The binder covered a surface of the Mycoplasma IscU-like domain protein formed by its N-terminus, the aromatic face of the helix that follows, and a nearby cysteine-bearing loop flanked by arginines. The design was a 79-residue minibinder that met this surface mainly through its third and fourth helices. Nothing here was measured: the structures were predicted, and every binding outcome was inferred from them.

Target sequence: MIYQDLIYKLAFLDKFSSLLEEKEDLNLVDFKSCQHYISFQCELNPLIEKIKLSCKGCILFRASSNAICLEIEGKSKEEALKITKKFLDMLDGKYERAEEISEKYLELFWKFQYSTTRKECLKSGAQEILNYLLSK

Starting binder: LEELIRELEENGGSYTAQEIAQKFLEATGNPGFSVDFDFEDDEDKDAFLDFVFQILDAQSGVSQEEKYRLFMLIRRAFQ

Computed backbone of the complex, before any changes:
């Protein structure tokens, strides 16, 4: 129920935050609704730098999107694709043991592969980052 | 929200989850929000904490450190 403290720290992390997020009309949020928005941008020169993340959603959505950004910053495009896909594959149950995930910010979310409901929240940010990197 | 942080730091142990929820809702401009949560139910606790997070995320003029500190004070009461 209560997440590890590191997950909450990642949810509040503003290192990659874009200040371009100018007030979509944010009315009172229905606490049963999980609305997600993400925009991811970076520069490839040739390594990933200047990551800009604009991300709204629940704690897990925010935390996992930031976690992937921490792991891919400074990596080549090819390495970042592998890291991001590894996160998605982990949540799909394609690894047998948590020790196969060497990236600490990815392994942090290992247990959520068993949560049908929370798993999809975690995957949506990662999928957008993957799609962006593939388009470059 | 600084006033709420200070109050919870000083007196948080004397408030129920219900009381803290109401204080947060009043401090963030949501005083008409009726109590639809059963704070004996773990899923309602989680839903409320995600709600708190999203309200805090929408607050302008508040540092991320203050948001984190307030969130963790509220979370502690929900244990």
């Amino acid at each position: 129920m209560i997440y590890q403290d590191l997950i909450y720290k990642l949810a509040f992390l503003d290192k990659f935050s874009s200040l371009l997020e100018e007030k979509e009309d944010l009315n009172l949020v229905d606490f049963k609704s999980c609305q997600h928005y993400i925009s991811f941008q970076c520069e490839l020169n040739p390594l990933i730098e200047k990551i800009k993340l604009s991300c709204k959603g629940c704690i897990l959505f925010r935390a996992s999107s930031n976690a992937i950004c921490l792991e891919i910053e400074g990596k080549s495009k090819e390495e970042a694709l592998k890291i991001t896909k590894k996160f998605l594959d982990m949540l799909d149950g394609k690894y047998e043991r948590a020790e196969e995930i060497s990236e600490k910010y990815l392994e942090l979310f290992w247990k959520f592969q068993y949560s049908t409901t929370r798993k999809e929240c975690l995957k949506s940010g990662a999928q957008e980052i993957l799609n962006y990197l593939l388009s470059k | 929200l600084e006033e709420l942080i200070r109050e919870l730091e000083e007196n948080g142990g004397s408030y129920t989850a219900q009381e803290i929820a109401q204080k947060f809702l009043e401090a963030t401009g949501n005083p008409g929000f009726s109590v639809d949560f059963d704070f004996e139910d773990d899923e309602d606790k989680d839903a409320f904490l995600d709600f708190v997070f999203q309200i805090l995320d929408a607050q302008s003029g508040v540092s991320q450190e203050e948001k984190y500190r307030l969130f963790m004070l509220i979370r502690r009461a929900f244990q």

## Variant 1: F51M/D57E/K67Q/Q79M

In the starting binder, Phe51 lay against target Val29 and Phe31, Asp57 paired with target Arg62, Lys67 touched target Phe12, and Gln79 grazed target Ile2. The replacements were predicted to weaken binding and were dropped. Glu57 kept the salt bridge and Gln67 its contact, but Met51 lost target Val29, and binder Phe37 left target Phe31. Thinner packing there may have contributed.

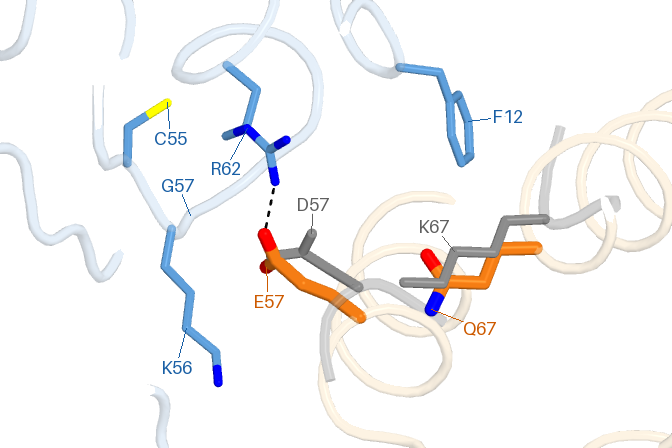
D57E/K67Q near target Phe12, Lys56 and Arg62, with old side chains gray, new ones orange and target residues blue. In every panel, a dashed line is a polar contact in that particular model; the text counts only contacts that most of the models share.

## Variant 2: G29S/D46V

Binder Gly29 sat in a loop without lasting target contact, while Asp46, on helix 3, touched target Met1. This variant was expected to be a stronger binder and became the best design so far. Val46 spread across target Met1, Ile2 and Tyr3, although binder Asp50 lost its salt bridge to target Arg118. Valine plausibly suited this hydrophobic patch, but its effect was not separated from that of Ser29, which stayed off the interface.

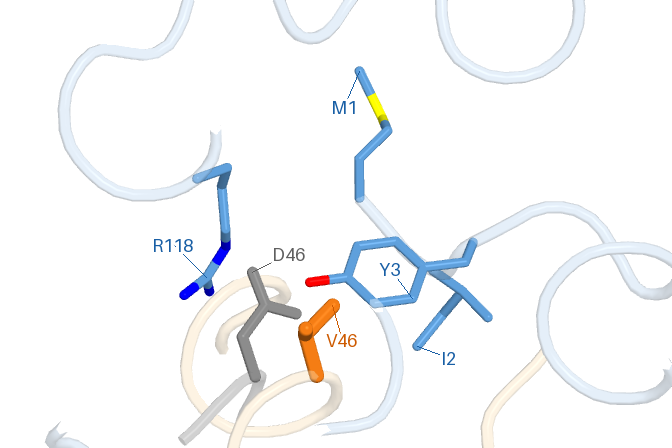
D46V with target Met1, Ile2, Tyr3 and Arg118.

## Variant 3: D57F

Asp57, on binder helix 3, formed a salt bridge with target Arg62. Phenylalanine here was predicted to impair binding and was not kept. The ring rested on the arginine, and binder Val46 lost target Met1. Either the missing charge or the rigid bulk could have been responsible.

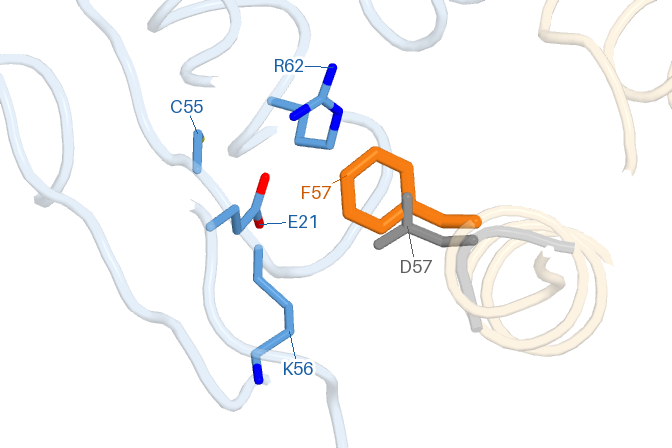
D57F with target Glu21, Lys56 and Arg62.

## Variant 4: F53M

Binder Phe53 reached from helix 3 to target Ala11, Phe12, Cys58, Ile59 and Arg62. With methionine, the design was expected to be a weaker binder, so phenylalanine stayed. Met53 held these neighbours except target Cys58, suggesting that a flexible chain filled the site less completely than a ring.

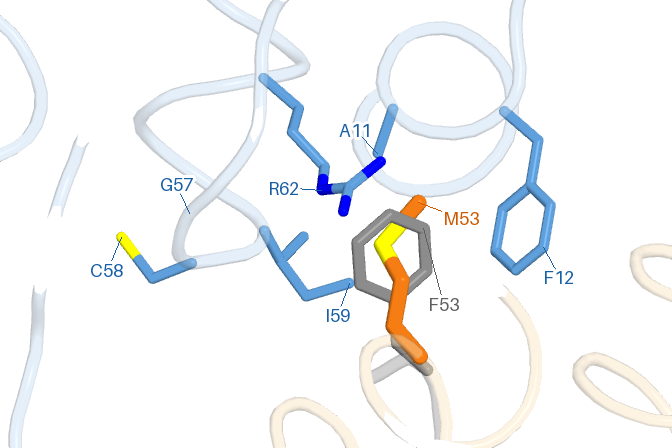
F53M among target Ala11, Phe12, Cys58, Ile59 and Arg62.

## Variant 5: Q64I/R75V

On binder helix 4, Gln64 hydrogen-bonded to the backbone of target Phe12 and touched Asp14. Binder Arg75 lay on target Ile2 and Tyr8, bonded to the Tyr3 backbone and paired with Asp5. Predicted binding hardly changed, and the variant was set aside. The polar bonds disappeared, but Ile64 met target Phe12, and binder Val75 and Met72 met target Tyr8, perhaps in compensation.

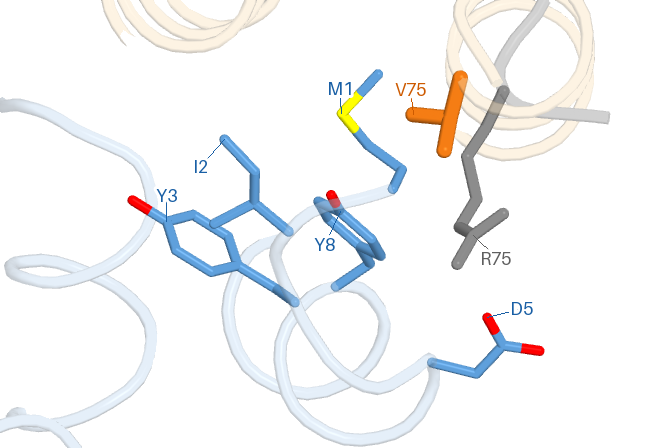
R75V with target Ile2, Tyr3, Asp5 and Tyr8.

## Variant 6: V46L/D50Y/Q54N/R75Y

Binder Val46 and Arg75 held the target's N-terminal segment, and Gln54 touched target Leu26. Binder Asp50 sat against target Cys58 and Ile59, hydrogen-bonding to the latter's backbone. The set was predicted to weaken binding severely and was discarded. The binder could not be placed reliably, so no contacts explained the loss; tyrosine crowding the aspartate's site was only one possibility.

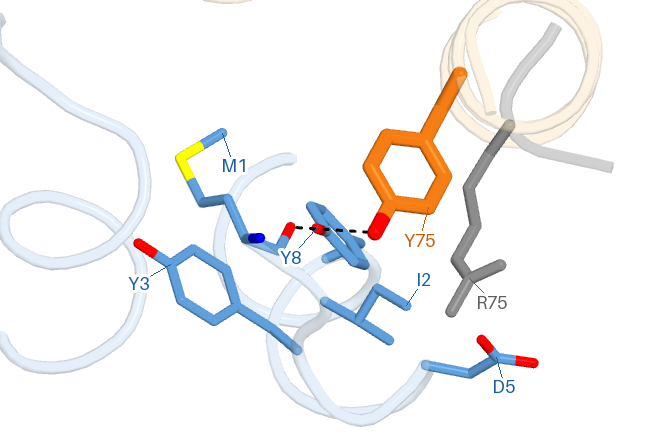
R75Y with target Ile2, Tyr3, Asp5 and Tyr8.

## Variant 7: F37L/K45R/A47E/Q59R

Binder Phe37 leaned from a loop onto target Phe31. Binder Lys45 brushed target Ile2, binder Ala47 skimmed target Phe31 and Lys32, and binder Gln59 had no stable partner. The variant was expected to bind about equally well and was not adopted. Leu37 lost its contact and the other replacements stayed marginal, suggesting a tolerant rim.

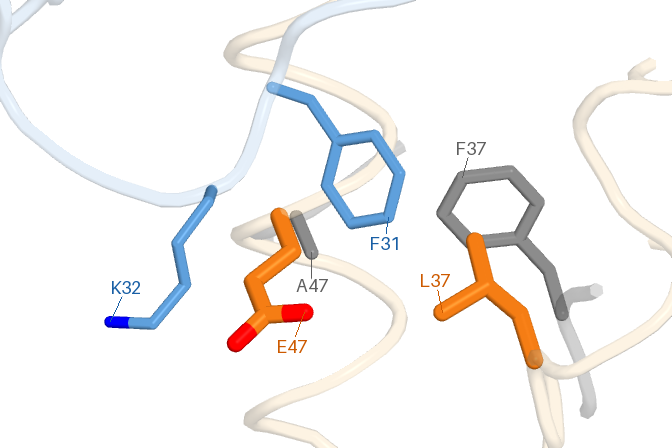
A47E/F37L with target Phe31 and Lys32.

## Variant 8: D42T/F53L

Binder Asp42 only grazed target Met1, whereas Phe53 bridged the target's N-terminal helix and cysteine loop. These replacements were predicted to impair binding, and neither was kept. Thr42 settled onto target Met1, but Leu53 missed target Ala11 and Cys58. Given F53M, losing the ring was the likelier cause.

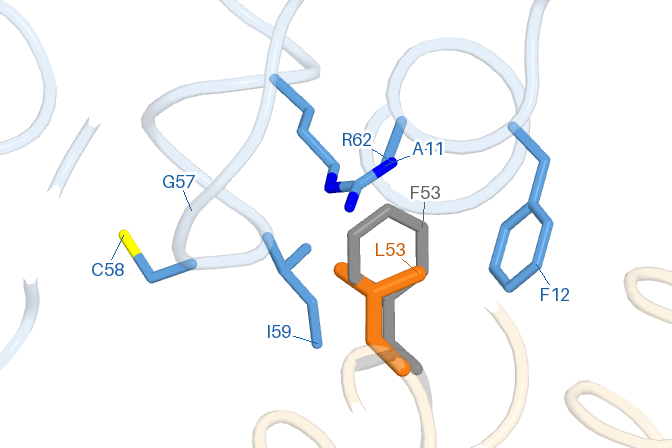
F53L among target Ala11, Phe12, Cys58, Ile59 and Arg62.

## Variant 9: D50V/Q54T/Q64M/Y68R

Binder Asp50 and Gln64 bonded to the target backbone at Ile59 and Phe12, respectively. Binder Gln54 touched target Leu26, and binder Tyr68 covered target Lys9 and Phe12. A far weaker binder was expected from this set, which was dropped. No dependable model of the complex emerged. Lost backbone bonds, or arginine beside target Lys9, might have contributed.

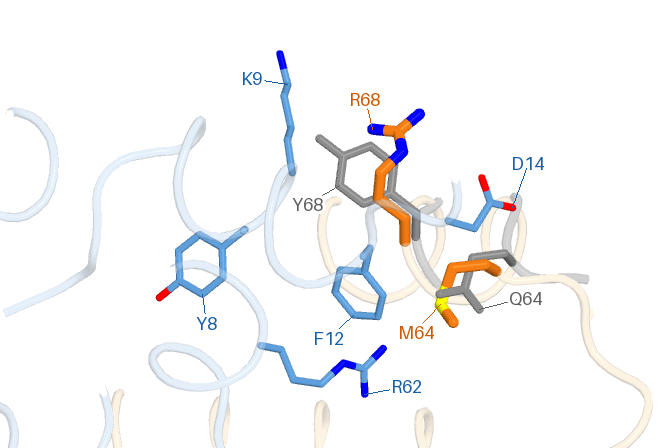
Q64M/Y68R with target Tyr8, Lys9, Phe12 and Asp14.

## Variant 10: D50E

Binder Asp50 lay against target Cys58 and Ile59, bonded to the Ile59 backbone. Lengthening it to glutamate was predicted to strengthen binding, making this the best design so far. Glu50 preserved those contacts, and binder Gln54 gained a hydrogen bond to the backbone of target Gly57. The extra reach may have let helix 3 sit more comfortably along the loop.

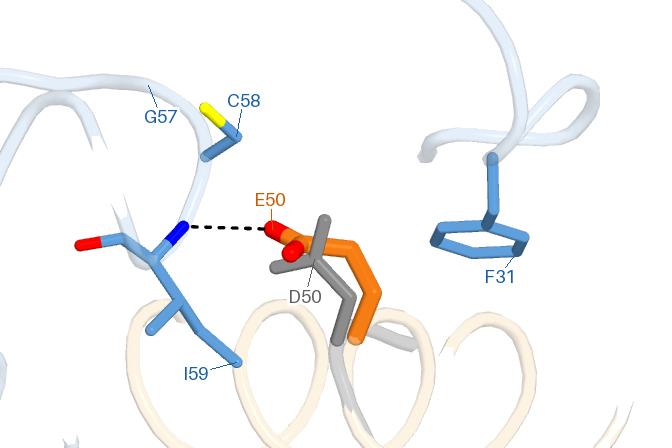
D50E with target Phe31, Gly57, Cys58 and Ile59.

## Variant 11: E50Q/Q64A

Binder Glu50 and Gln64 each bonded to the target backbone, at Ile59 and Phe12. Replacing both was predicted to impair binding greatly, so both stayed. Gln50 kept its bond but left target Cys58, Ala64 lost its bond, and binder Val46 slipped off target Ile2 and Tyr3. Since variant 5 had tolerated losing Gln64, the missing charge at position 50 was the stronger suspect.

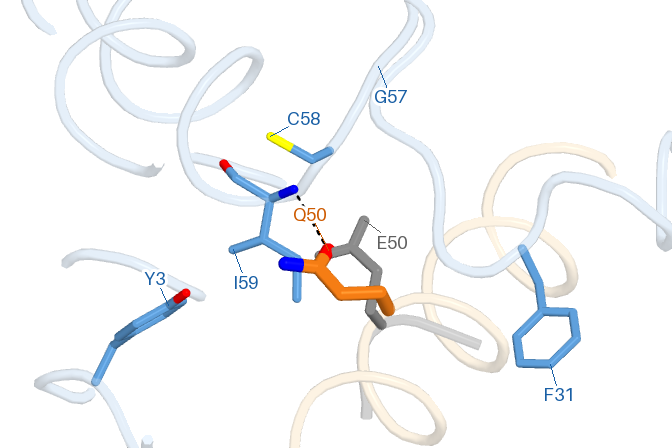
E50Q with target Gly57, Cys58 and Ile59.

## Variant 12: D57M/R75K

Binder Asp57 paired with target Arg62, and binder Arg75 engaged target Tyr3, Asp5 and Tyr8. Binding was predicted to remain much the same, and the pair was not carried forward. Met57 traded its salt bridge for contact with target Phe12. Lys75 lost the bond to target Tyr3 but kept Asp5 and Tyr8 and added Ile2, apparently an even exchange overall.

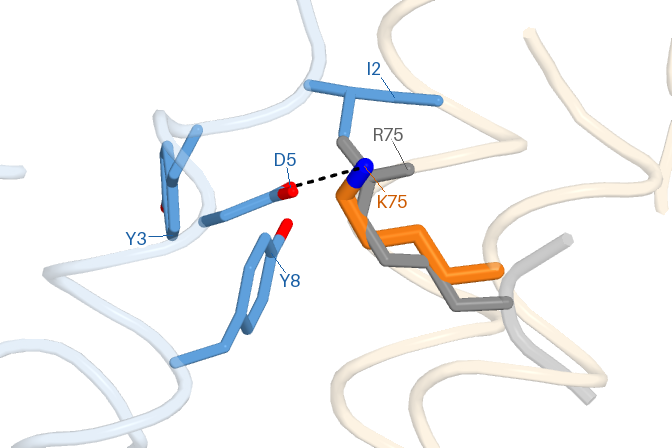
R75K with target Ile2, Tyr3, Asp5 and Tyr8.

## Variant 13: D57M

Here only binder Asp57, the partner of target Arg62, was replaced. The predicted effect was neutral, and aspartate remained. Met57 again found target Phe12. The salt bridge thus seemed replaceable, and the earlier phenylalanine may have suffered from its shape or from missing this alternative contact.

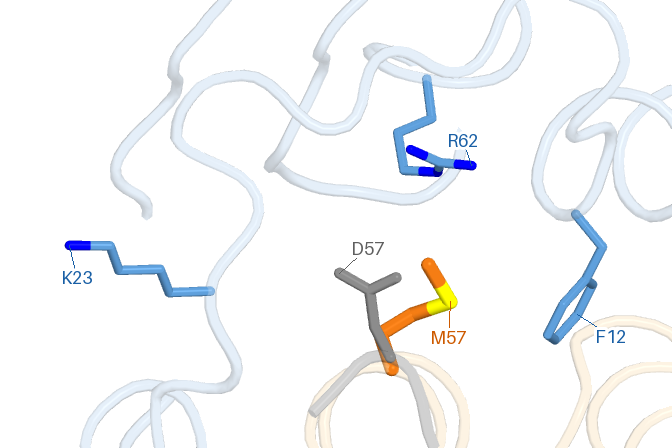
D57M with target Phe12, Lys23 and Arg62.

## Variant 14: E26R

Glu26, on binder helix 2, had no persistent target contact. Reversing its charge left predicted binding essentially unchanged, and the replacement was not retained. Arg26 also stayed clear of the target, which probably explained the indifference, although binder Arg75 lost its bond to target Tyr3.

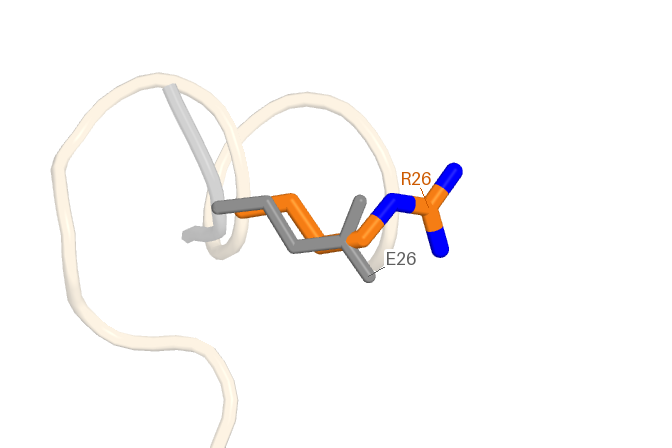
E26R, with no target residue near enough to draw.

## Variant 15: D42E/F51I/Y68F/R75K

On binder helix 3, Asp42 touched target Met1 and Phe51 touched target Phe31. On helix 4, Tyr68 covered target Lys9 and Phe12, while Arg75 engaged target Tyr3, Asp5 and Tyr8. The combination was predicted to improve binding and became the best design so far. Phe68 added target Tyr8, Ile51 kept target Phe31, and Glu42 made only glancing contact. Lys75 exchanged target Tyr3 for Ile2 while keeping the salt bridge. Closer aromatic packing may have helped, but no replacement was isolated.

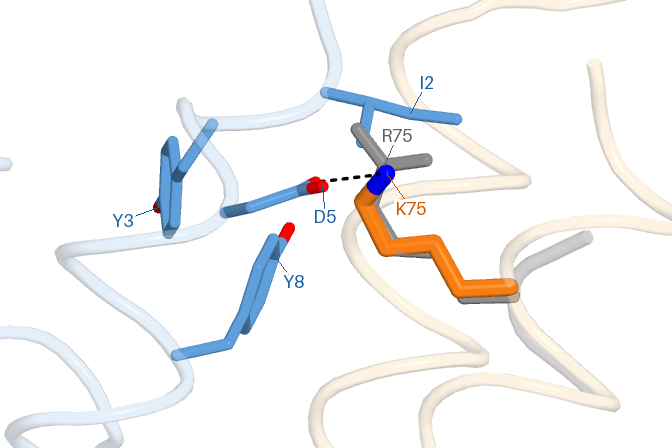
R75K beside target Ile2, Tyr3, Asp5 and Tyr8.

## Variant 16: E50H

Binder Glu50 contacted target Cys58 and bonded to the backbone of target Ile59. The histidine variant was expected to be a much weaker binder and was rejected. His50 still touched target Ile59 but made no hydrogen bond, and binder Glu43 lost a salt bridge to target Arg118. The ring probably could not reproduce the carboxylate's charge and geometry.

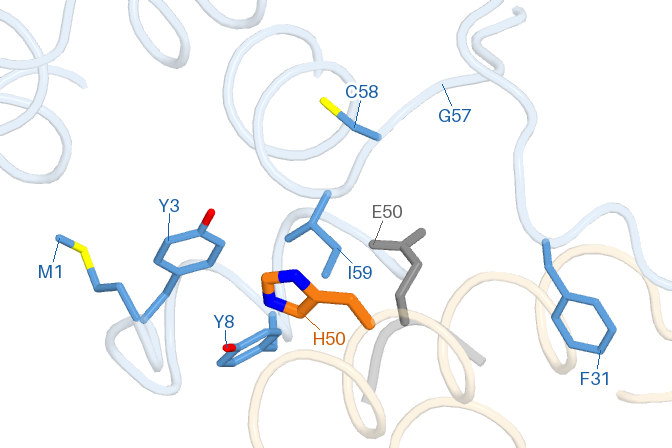
E50H with target Tyr3, Gly57, Cys58 and Ile59.

## Variant 17: E42H/K75E

Binder Glu42 brushed target Met1 and Ile2, while binder Lys75 lay across target Ile2 and Tyr8 and paired with Asp5. The replacements were predicted to weaken binding and were dropped. His42 remained peripheral. Glu75 bonded to the backbone of target Ile2 but lost the salt bridge, which binder Arg76 took over, and binder Val46 left target Met1 and Tyr3. An acid near target Asp5 may have unsettled this corner.

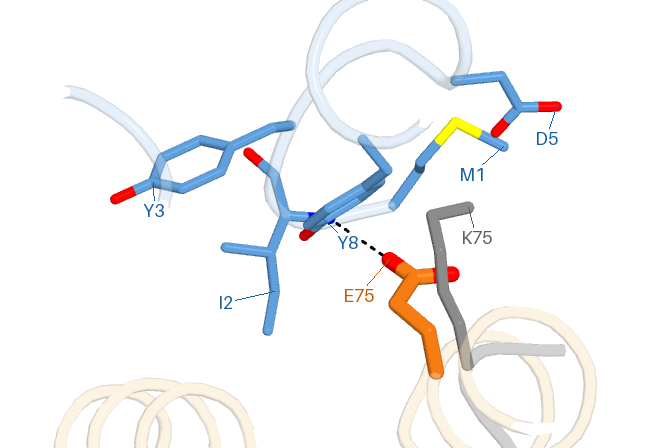
K75E with target Met1, Ile2, Asp5 and Tyr8.

## The resulting design

The best design overall was variant 15, carrying G29S/D42E/D46V/D50E/F51I/Y68F/R75K. It was expected to be a far stronger binder than the starting design, and its interface was modelled with confidence.

Final binder: LEELIRELEENGGSYTAQEIAQKFLEATSNPGFSVDFDFEDEEDKVAFLEIVFQILDAQSGVSQEEKFRLFMLIKRAFQ

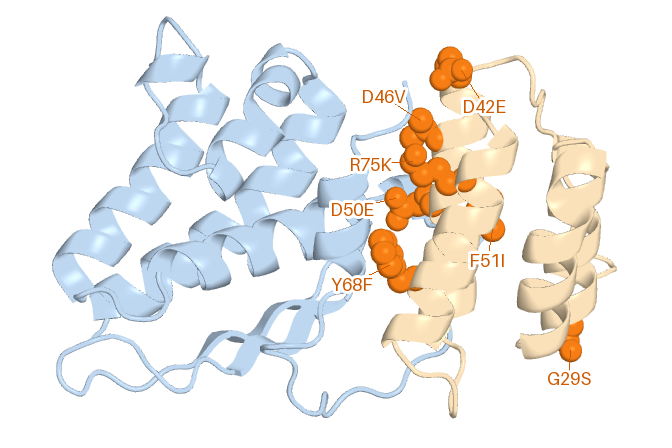
The final complex, with the target pale blue, the binder pale orange and side chains that differ from the start as orange spheres.

On binder helix 3, the predictions favored a carboxylate at position 50, preferably glutamate, bonded to the backbone of target Ile59, with binder Gln54 bonding to target Gly57 alongside. Every variant without that acid fared far worse, although only histidine was tried alone. They also favored phenylalanine at 53 over methionine and probably leucine and, less certainly, valine at 46 against the target's hydrophobic N-terminus.

On helix 4, the favored design set Phe68 and Phe71 against target Tyr8 and Phe12, with lysine at 75 near target Asp5. That salt bridge seemed optional, since valine was tolerated in combination, and position 57 likewise accepted methionine in place of aspartate. The predictions argued against removing the acid at 50, giving up the ring at 53, placing phenylalanine at 57 and, more tentatively, putting a negative charge at 75.